# Minibinder variants against a Mycena CHAT domain-containing protein

Target, a CHAT domain-containing protein from Mycena: MTYKVGIVGVAHGGTMPLNHLKGVKEEVRKIVSIIPQAEILEGQQATVDAVKQLLQDCSWLHFACHGKQDIVDPTNSHLVLYGGDLTLETILRMPLSHAKFAFLAACQTAMGDGGLLNESFHLGGGLIAAGFCGAIGTLWSMDDRDGPLVAEVFYSHLFRDQYPDTSSAADALHIAIKTLRTQKVPYERWIPFIHMGV

Starting binder: QRPPDVAVLASKLRLDKRPTYLLPAFDRRSGYVDARLVYADSEEELRRQAVAFLRRVGLDPENFKLFRDLRAFIEYIRAN

A model of the two together, with the target as the first chain:
């Protein structure tokens, strides 16, 4: 059994209105230390075309970038990449023969409104509809300070054995959340992480 | 008087296919949050799917609050 891991790290919003995600670089570094064979697209490398190729090649994907939900037309919901956006509509049209799991560490923090109005939950559901076996997203915007620790604990648990298994992803997430709770991270920062399965 | 410890949201995905829902479930006692993608073409079927999901993950299938609105579900979670 073989697997391929793809990591997308885009700290910049691509457009002026989105906050810079200060934790993305550390988050990617933490994952790479656990999974050194991962294919990485960071910053300028994370173009729409490059990420589309990553989606076709990899079975495990991690997105540390902004995501935006379109309430009017959910297929226009997208990941904010370098020089463009990757929409759910585009992903739904792709043959994703290898895709198994996606971690959406995709957040959007709006200054002055609490940053709790955006979710990646529906985008995660769309990925499952597109062929993924499972996904992690959030019910509201995650704090990017929590990204590195959550990713570290999650992937350390999943990759502790010979082969990662999507059936263990919910447990891996819950262990990561417990770690945040033990460190006294406020309820609002750890509760919104959600595992989605089939 | 006391609200159930378990809440489920039935969130419809409008993907021009079968009636598809995301069902996130929350358990106040443990802080458990998980979701399942299901297909349902009636309210009856949707509730059956929610009950089946809760039973599978070991949450109370007989006493839960079902939400249709994401914002209301989020407010319920945040009120803890």
């Amino acid at each position: 059994m073989t697997y391929k891991v793809g990591i997308v790290g885009v700290a910049h919003g691509g457009t002026m209105p989105l906050n810079h995600l200060k934790g993305v670089k550390e988050e990617v570094r933490k994952i790479v230390s656990i999974i050194p064979q991962a294919e990485i697209l960071e910053g300028q490398q994370a173009t729409v075309d490059a990420v589309k190729q990553l989606l076709q090649d990899c079975s495990w994907l991690h997105f540390a970038c902004h995501g935006k939900q379109d309430i009017v037309d959910p297929t226009n919901s997208h990941l904010v990449l370098y020089g463009g956006d990757l929409t759910l509509e585009t992903i739904l049209r792709m043959p994703l023969s290898h895709a198994k799991f996606a971690f959406l560490a995709a957040c959007q923090t709006a200054m002055g409104d609490g940053g709790l109005l955006n979710e990646s939950f529906h985008l995660g559901g769309g990925l499952i509809a597109a062929g993924f076996c499972g996904a992690i997203g959030t019910l509201w915007s995650m704090d990017d300070r929590d990204g590195p620790l959550v990713a570290e604990v999650f992937y350390s648990h999943l990759f502790r054995d010979q082969y990662p298994d999507t059936s263990s992803a919910a447990d891996a997430l819950h262990i990561a959340i417990k770690t945040l709770r033990t460190q006294k991270v406020p309820y609002e920062r750890w509760i919104p992480f959600i595992h989605m399965g089939v | 008087q006391r609200p159930p410890d378990v809440a489920v949201l039935a969130s419809k995905l409008r993907l021009d296919k079968r009636p598809t829902y995301l069902l996130p479930a929350f358990d106040r006692r443990s802080g458990y949050v998980d979701a399942r993608l299901v297909y349902a073409d009636s309210e009856e079927e949707l509730r059956r799917q929610a009950v089946a999901f809760l039973r599978r993950v070991g949450l109370d299938p007989e006493n839960f609050k079902l939400f249709r609105d994401l914002r209301a579900f989020i407010e319920y979670i945040r009120a803890n």

Nothing here is measured: every structure and every change in binding is a model's prediction.

## The binder's sheet and the helix beside it

The binder mutations p.Tyr32Arg and p.Ile77Met together greatly reduce predicted binding. In the starting design, Tyr32 in strand 3 lies against target His174, and Ile77 in helix 2 rests on target Trp140 and Ile191. The variant cannot be placed reliably on the target, so no contacts explain the loss. The starting design remains the running best.

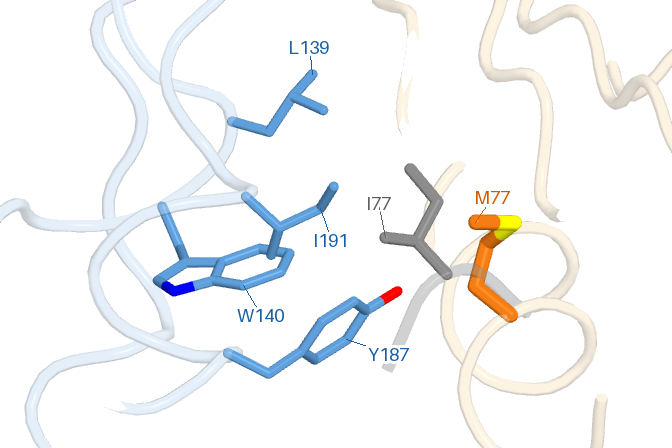
p.Ile77Met overlaid on the earlier pose near target Trp140, Tyr187 and Ile191, with the old side chain gray, the new one orange and target residues blue. Here and below, any dashes link polar atoms that lie close in one sampled model; the discussion ignores those that don't recur across predictions.

In strand 1, p.Ser11His is predicted to strengthen binding. Histidine keeps serine's hydrogen bond to target His122, and its ring also reaches target Phe121, a plausible source of the gain. Binder Arg14 picks up contacts with target Ile71 and Pro74, although a few others lapse. This variant becomes the running best.

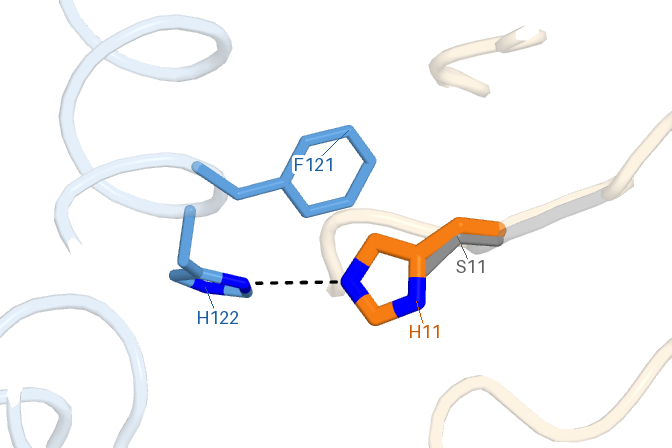
p.Ser11His beside target Phe121 and His122.

Combining p.Leu22Phe, p.Pro24Val, p.Arg56Gly and p.Arg71Leu is predicted to weaken binding sharply. The larger strand 2 side chains find no new partners, staying on the patch around target Phe121, and the helical positions 56 and 71 lose their faint contacts. These changes explain little, though glycine may destabilize helix 1.

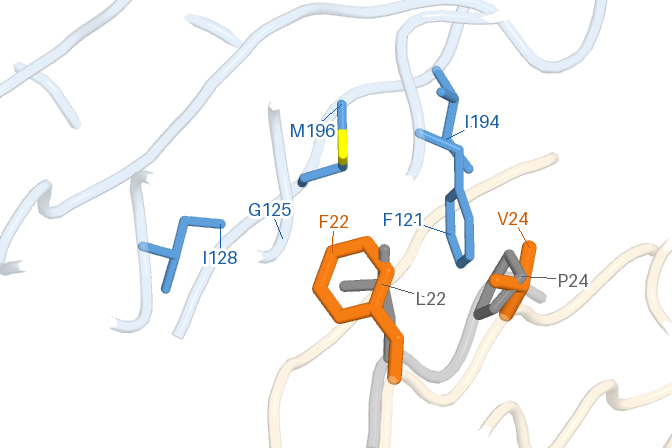
p.Leu22Phe and p.Pro24Val near target Phe121, Gly125 and Met196.

With p.Pro24Leu and p.Arg36Val, predicted binding is much reduced. Leucine leaves proline's place on target Phe121 and only grazes target Leu139 and Ile194. In strand 3, valine still touches target Val198 but cannot replace arginine's hydrogen bond to that residue's backbone. Either loss could matter.

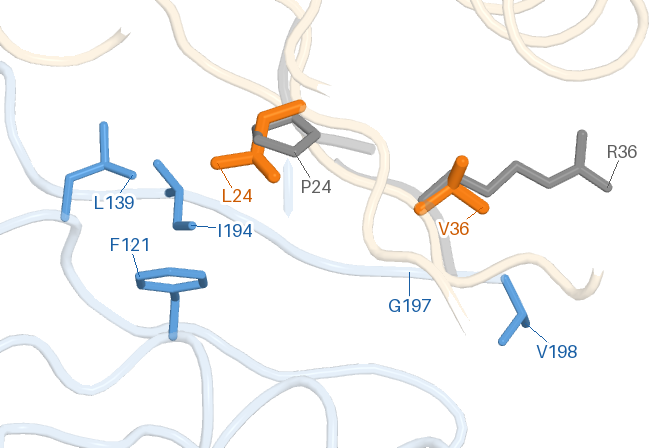
p.Arg36Val and p.Pro24Leu with target Phe121, Ile194 and Val198.

## Helix 2 and the target's Leu139 and Trp140

The pair p.Phe73Tyr and p.Ile74Ser is predicted to weaken binding considerably. Tyrosine, like phenylalanine, just brushes target Leu139. Serine gives up isoleucine's packing against target Leu139 and Trp140, and is probably too short and polar to cover them.

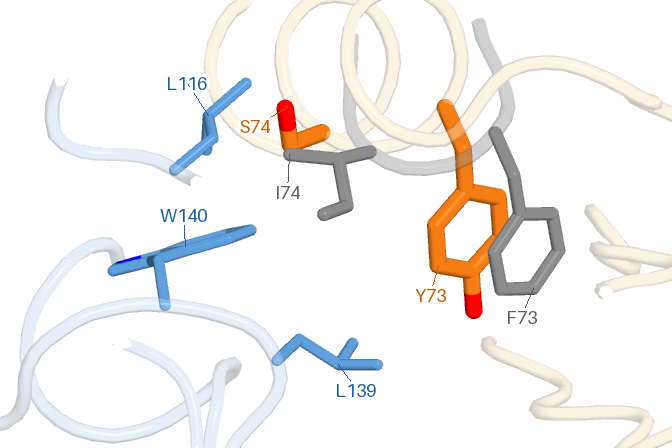
p.Ile74Ser and p.Phe73Tyr near target Leu116, Leu139 and Trp140.

Predicted binding also falls steeply with p.Arg36Glu and p.Leu70Val. Glutamate loses arginine's hydrogen bond and packing with target Val198, and may be repelled by the carboxylate that ends the modelled chain. In helix 2, the shorter valine meets target Leu117, whereas leucine reaches target Phe121.

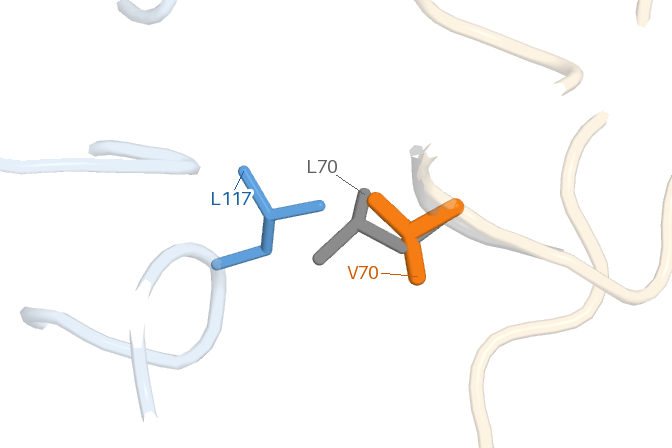
p.Leu70Val beside target Leu117, with the old binder overlaid on the new pose.

## The faces around target Phe121 and His174

A variant carrying p.Leu9Trp, p.Leu22Ile, p.Tyr32Arg and p.Val33Tyr shows a large drop in predicted binding. Tryptophan gains packing on target Phe121 and Leu139, and arginine forms a salt bridge with target Asp171. However, isoleucine loses leucine's contact with target Gly125. Tyrosine at 33 turns to target Ile191, giving up valine's packing on target Ile194 and the main-chain hydrogen bond to target His174. The added bulk may disturb how the sheet sits.

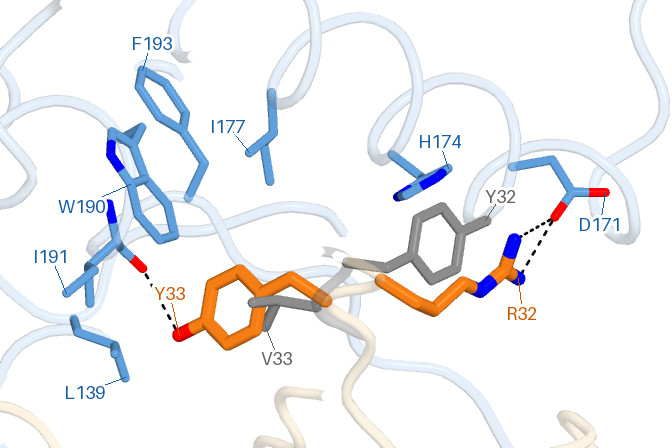
p.Val33Tyr and p.Tyr32Arg near target Asp171, His174 and Ile191, with the old binder overlaid on the new pose.

Together, p.His11Thr and p.Pro24Met are predicted to weaken binding greatly. Threonine keeps the hydrogen bond to target His122 but leaves target Phe121, while methionine extends beyond proline's reach to target His122, Gly125 and Met196. The binder adopts a different pose, perhaps because the original has no room for methionine.

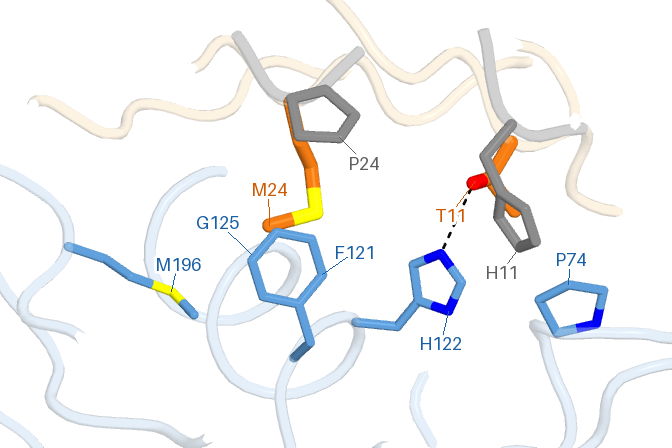
p.Pro24Met and p.His11Thr near target Phe121, His122 and Met196, with the old binder overlaid on the new pose.

For p.Phe26Leu with p.Leu70Lys, predicted binding is reduced. Leucine at 26, in strand 2, preserves the contact with target Ile191. Lysine trades packing on target Phe121 for a hydrogen bond to target Gln69 and a salt bridge with target Glu119. Such polar contacts compete with water and may not repay the lost nonpolar one.

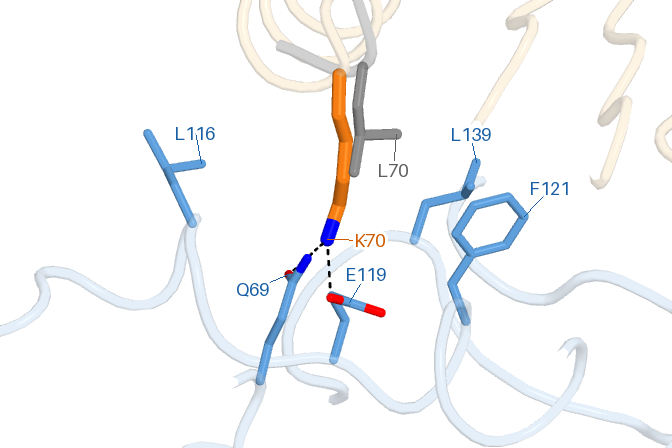
p.Leu70Lys with target Gln69, Glu119 and Phe121.

## The patch around target Ile191 and Ile194

The mutations p.Val33Tyr and p.Ile77Val are predicted to weaken binding markedly. Tyrosine again leaves target Ile194, this time for target Ile177 and Trp190. Valine at 77 keeps target Ile191 but loses target Trp140 and the main-chain hydrogen bond to target Tyr187. The pose shifts, as might follow from enlarging one side chain and shortening another.

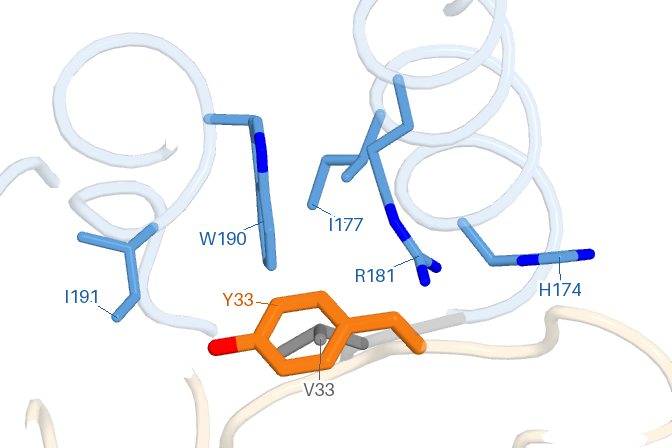
p.Val33Tyr near target His174, Ile177 and Trp190, with the old binder overlaid on the new pose.

Introducing p.Leu13Val, p.Phe26Leu, p.Ile74Gln and p.Ile77Thr leaves predicted binding greatly reduced. The original side chains cover target Gly125, Leu139, Trp140 and Ile191, and each replacement is smaller or more polar. Lost nonpolar packing is a reasonable guess, but there is no dependable pose to check it against.

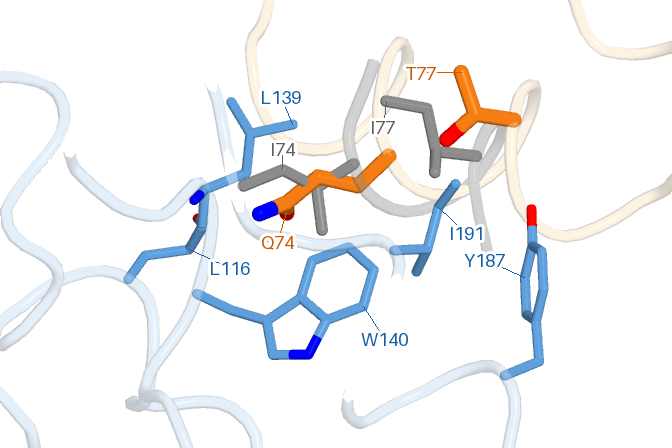
p.Ile77Thr and p.Ile74Gln overlaid on the earlier pose near target Leu139, Trp140 and Ile191.

With p.Pro24Ala, p.Phe26Ile, p.Val33Asn and p.Ile74Arg, predicted binding is improved. Alanine stays on target Phe121, and isoleucine at 26 packs on target Ile194 in place of Ile191. Asparagine keeps valine's contacts and adds hydrogen bonds to the backbone of target Phe193 and His195; its compact amide seems well suited to this strand edge. Arginine exchanges isoleucine's packing for a hydrogen bond to the backbone of target Leu139. No single mutation can be credited, and all four pass into the new running best.

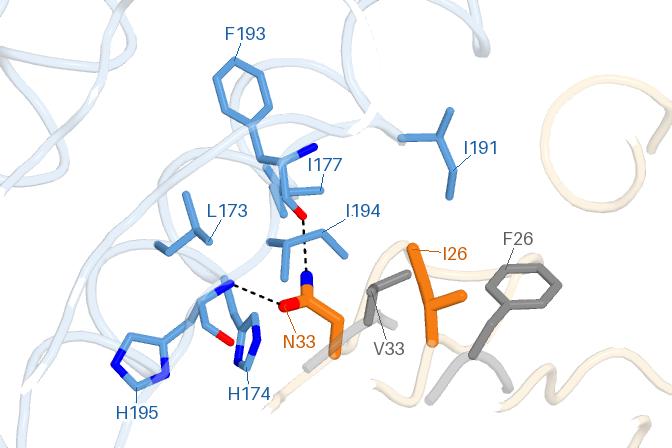
p.Val33Asn and p.Phe26Ile with target His174, Phe193, Ile194 and His195.

## Target His122 and its surroundings

The set p.His11Gln, p.Leu13Thr, p.Asp34Glu and p.Leu70Arg is predicted to weaken binding. Glutamine and glutamate preserve hydrogen bonds to target His122 and His195, respectively, and arginine adds a salt bridge with target Glu119 and a hydrogen bond to target His122. Yet position 11 loses target Phe121, and loop position 13 loses its light touch on target Gly125. The added polar contacts appear not to compensate.

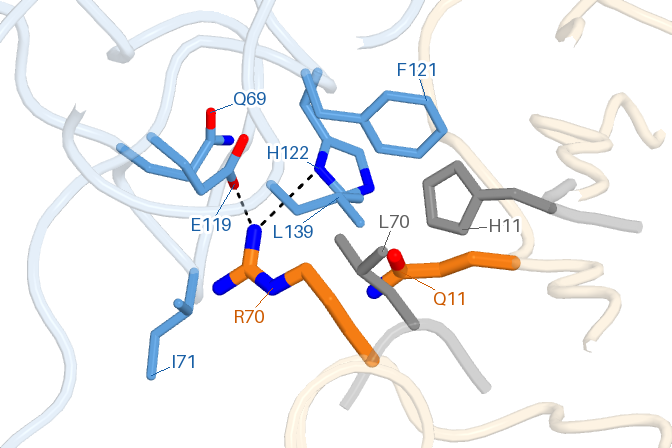
p.Leu70Arg and p.His11Gln near target Glu119, Phe121 and His122.

Predicted binding is reduced by p.Ile26Thr, p.Asp27Glu, p.Leu37Gln and p.Arg78Gln together. Threonine gives up target Ile194, position 27 loses its slight contact with target Ile191, and position 78 stays on target Trp140. Glutamine at 37, in strand 3, pairs its main chain with target Gly197 but loses target Ala129 and brings an amide against target Ile128. Polar groups at 26 and 37 may suit these nonpolar surfaces poorly.

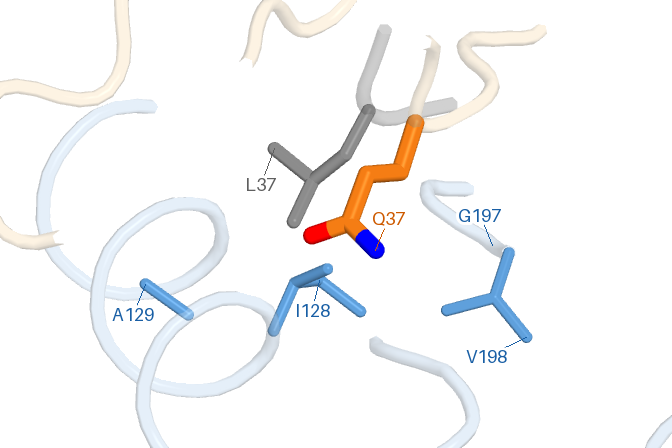
p.Leu37Gln with target Ile128, Ala129, Gly197 and Val198.

The pair p.His11Ser and p.Ser30Thr is predicted to strengthen binding, and both enter the running best. The restored serine still hydrogen-bonds to target His122, though it leaves target Phe121. Loop position 30, previously only grazing the target, now makes a main-chain hydrogen bond to target Arg181, perhaps because threonine's branch steadies the loop. Histidine was favored over serine earlier, so either threonine outweighs the reversal or the preference at 11 depends on its surroundings.

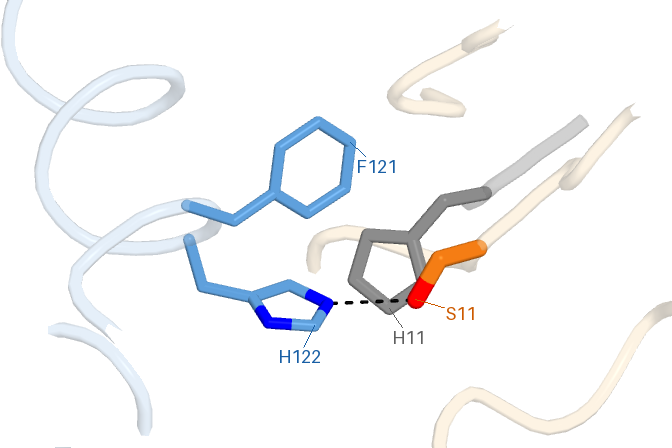
p.His11Ser beside target Phe121 and His122.

On its own, p.Ala24Ser greatly reduces predicted binding. Serine still touches target Phe121, but its hydroxyl gains no hydrogen bond with the target, and burying it unpaired is probably costly. Binder Leu22 also loses target Gly125, and binder Leu70 loses target Glu119.

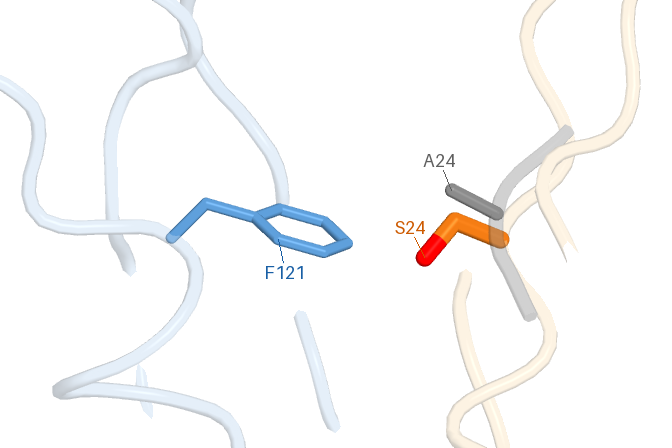
p.Ala24Ser against target Phe121.

The mutation p.Leu22Tyr is predicted to weaken binding. Tyrosine retains leucine's contacts, reaches target Ile128 and hydrogen-bonds to the backbone of target Gly197. Meanwhile, binder Ser11, Leu13 and Leu37 lose packing on target His122, Gly125 and Ala129, respectively, suggesting that the ring props its neighbors away.

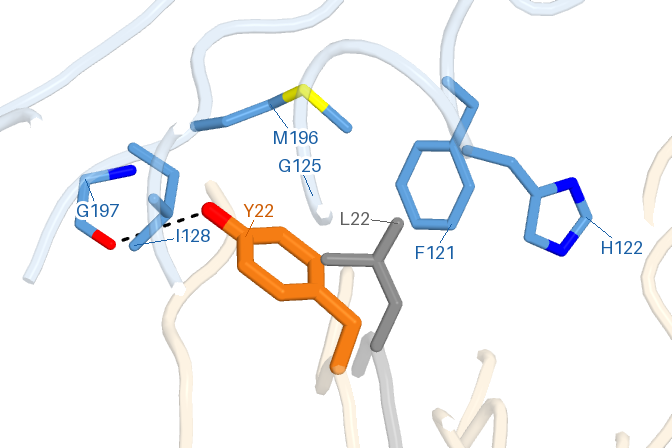
p.Leu22Tyr with target Phe121, Ile128, Met196 and Gly197.

## The whole interface

The best design overall carries p.Pro24Ala, p.Phe26Ile, p.Ser30Thr, p.Val33Asn and p.Ile74Arg. Its interface is modelled with confidence, and its predicted binding is much improved over the start.

Final binder: QRPPDVAVLASKLRLDKRPTYLLAAIDRRTGYNDARLVYADSEEELRRQAVAFLRRVGLDPENFKLFRDLRAFREYIRAN

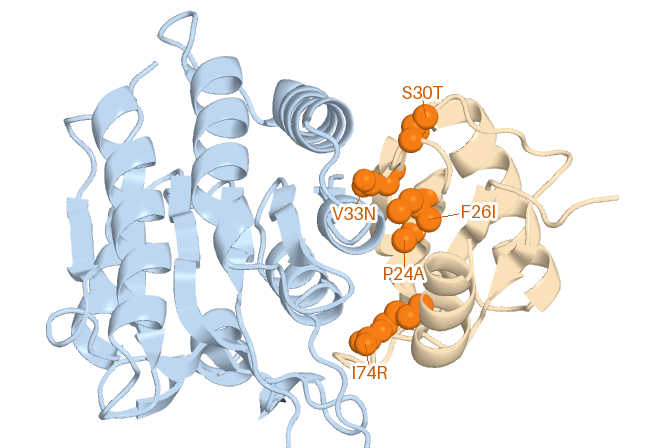
The final complex, with the target pale blue, the binder pale orange and side chains that differ from the start as orange spheres.

The predictions favor modest nonpolar side chains over target Phe121, Gly125, Ile128 and Met196: leucine at binder positions 13, 22 and 37, and alanine at 24. Binder position 11 suits a hydrogen-bond partner for target His122, either serine or histidine depending on context.

Along the target strand from Phe193 to Met196, they favor a close fit to binder strand 3, with Asn33 bonding to the target backbone, Asp34 to target His195, and Ala35 pairing main chain to main chain. Binder Thr30 and Tyr32 meet target Arg181 and His174.

Over target Leu139, Trp140 and Ile191, the favored design has isoleucine at binder positions 26 and 77, and an arginine at 74 that, in the final model, both packs and bonds to the target backbone.

The clearest things to avoid are serine at binder position 24 and tyrosine at 22, each tested alone. Evidence from combined mutations also argues against bulk at 24 or 33, small polar residues at 26, 74 or 77, and replacing Leu70 to gain a salt bridge. An added contact appears worthwhile only when the surrounding fit survives.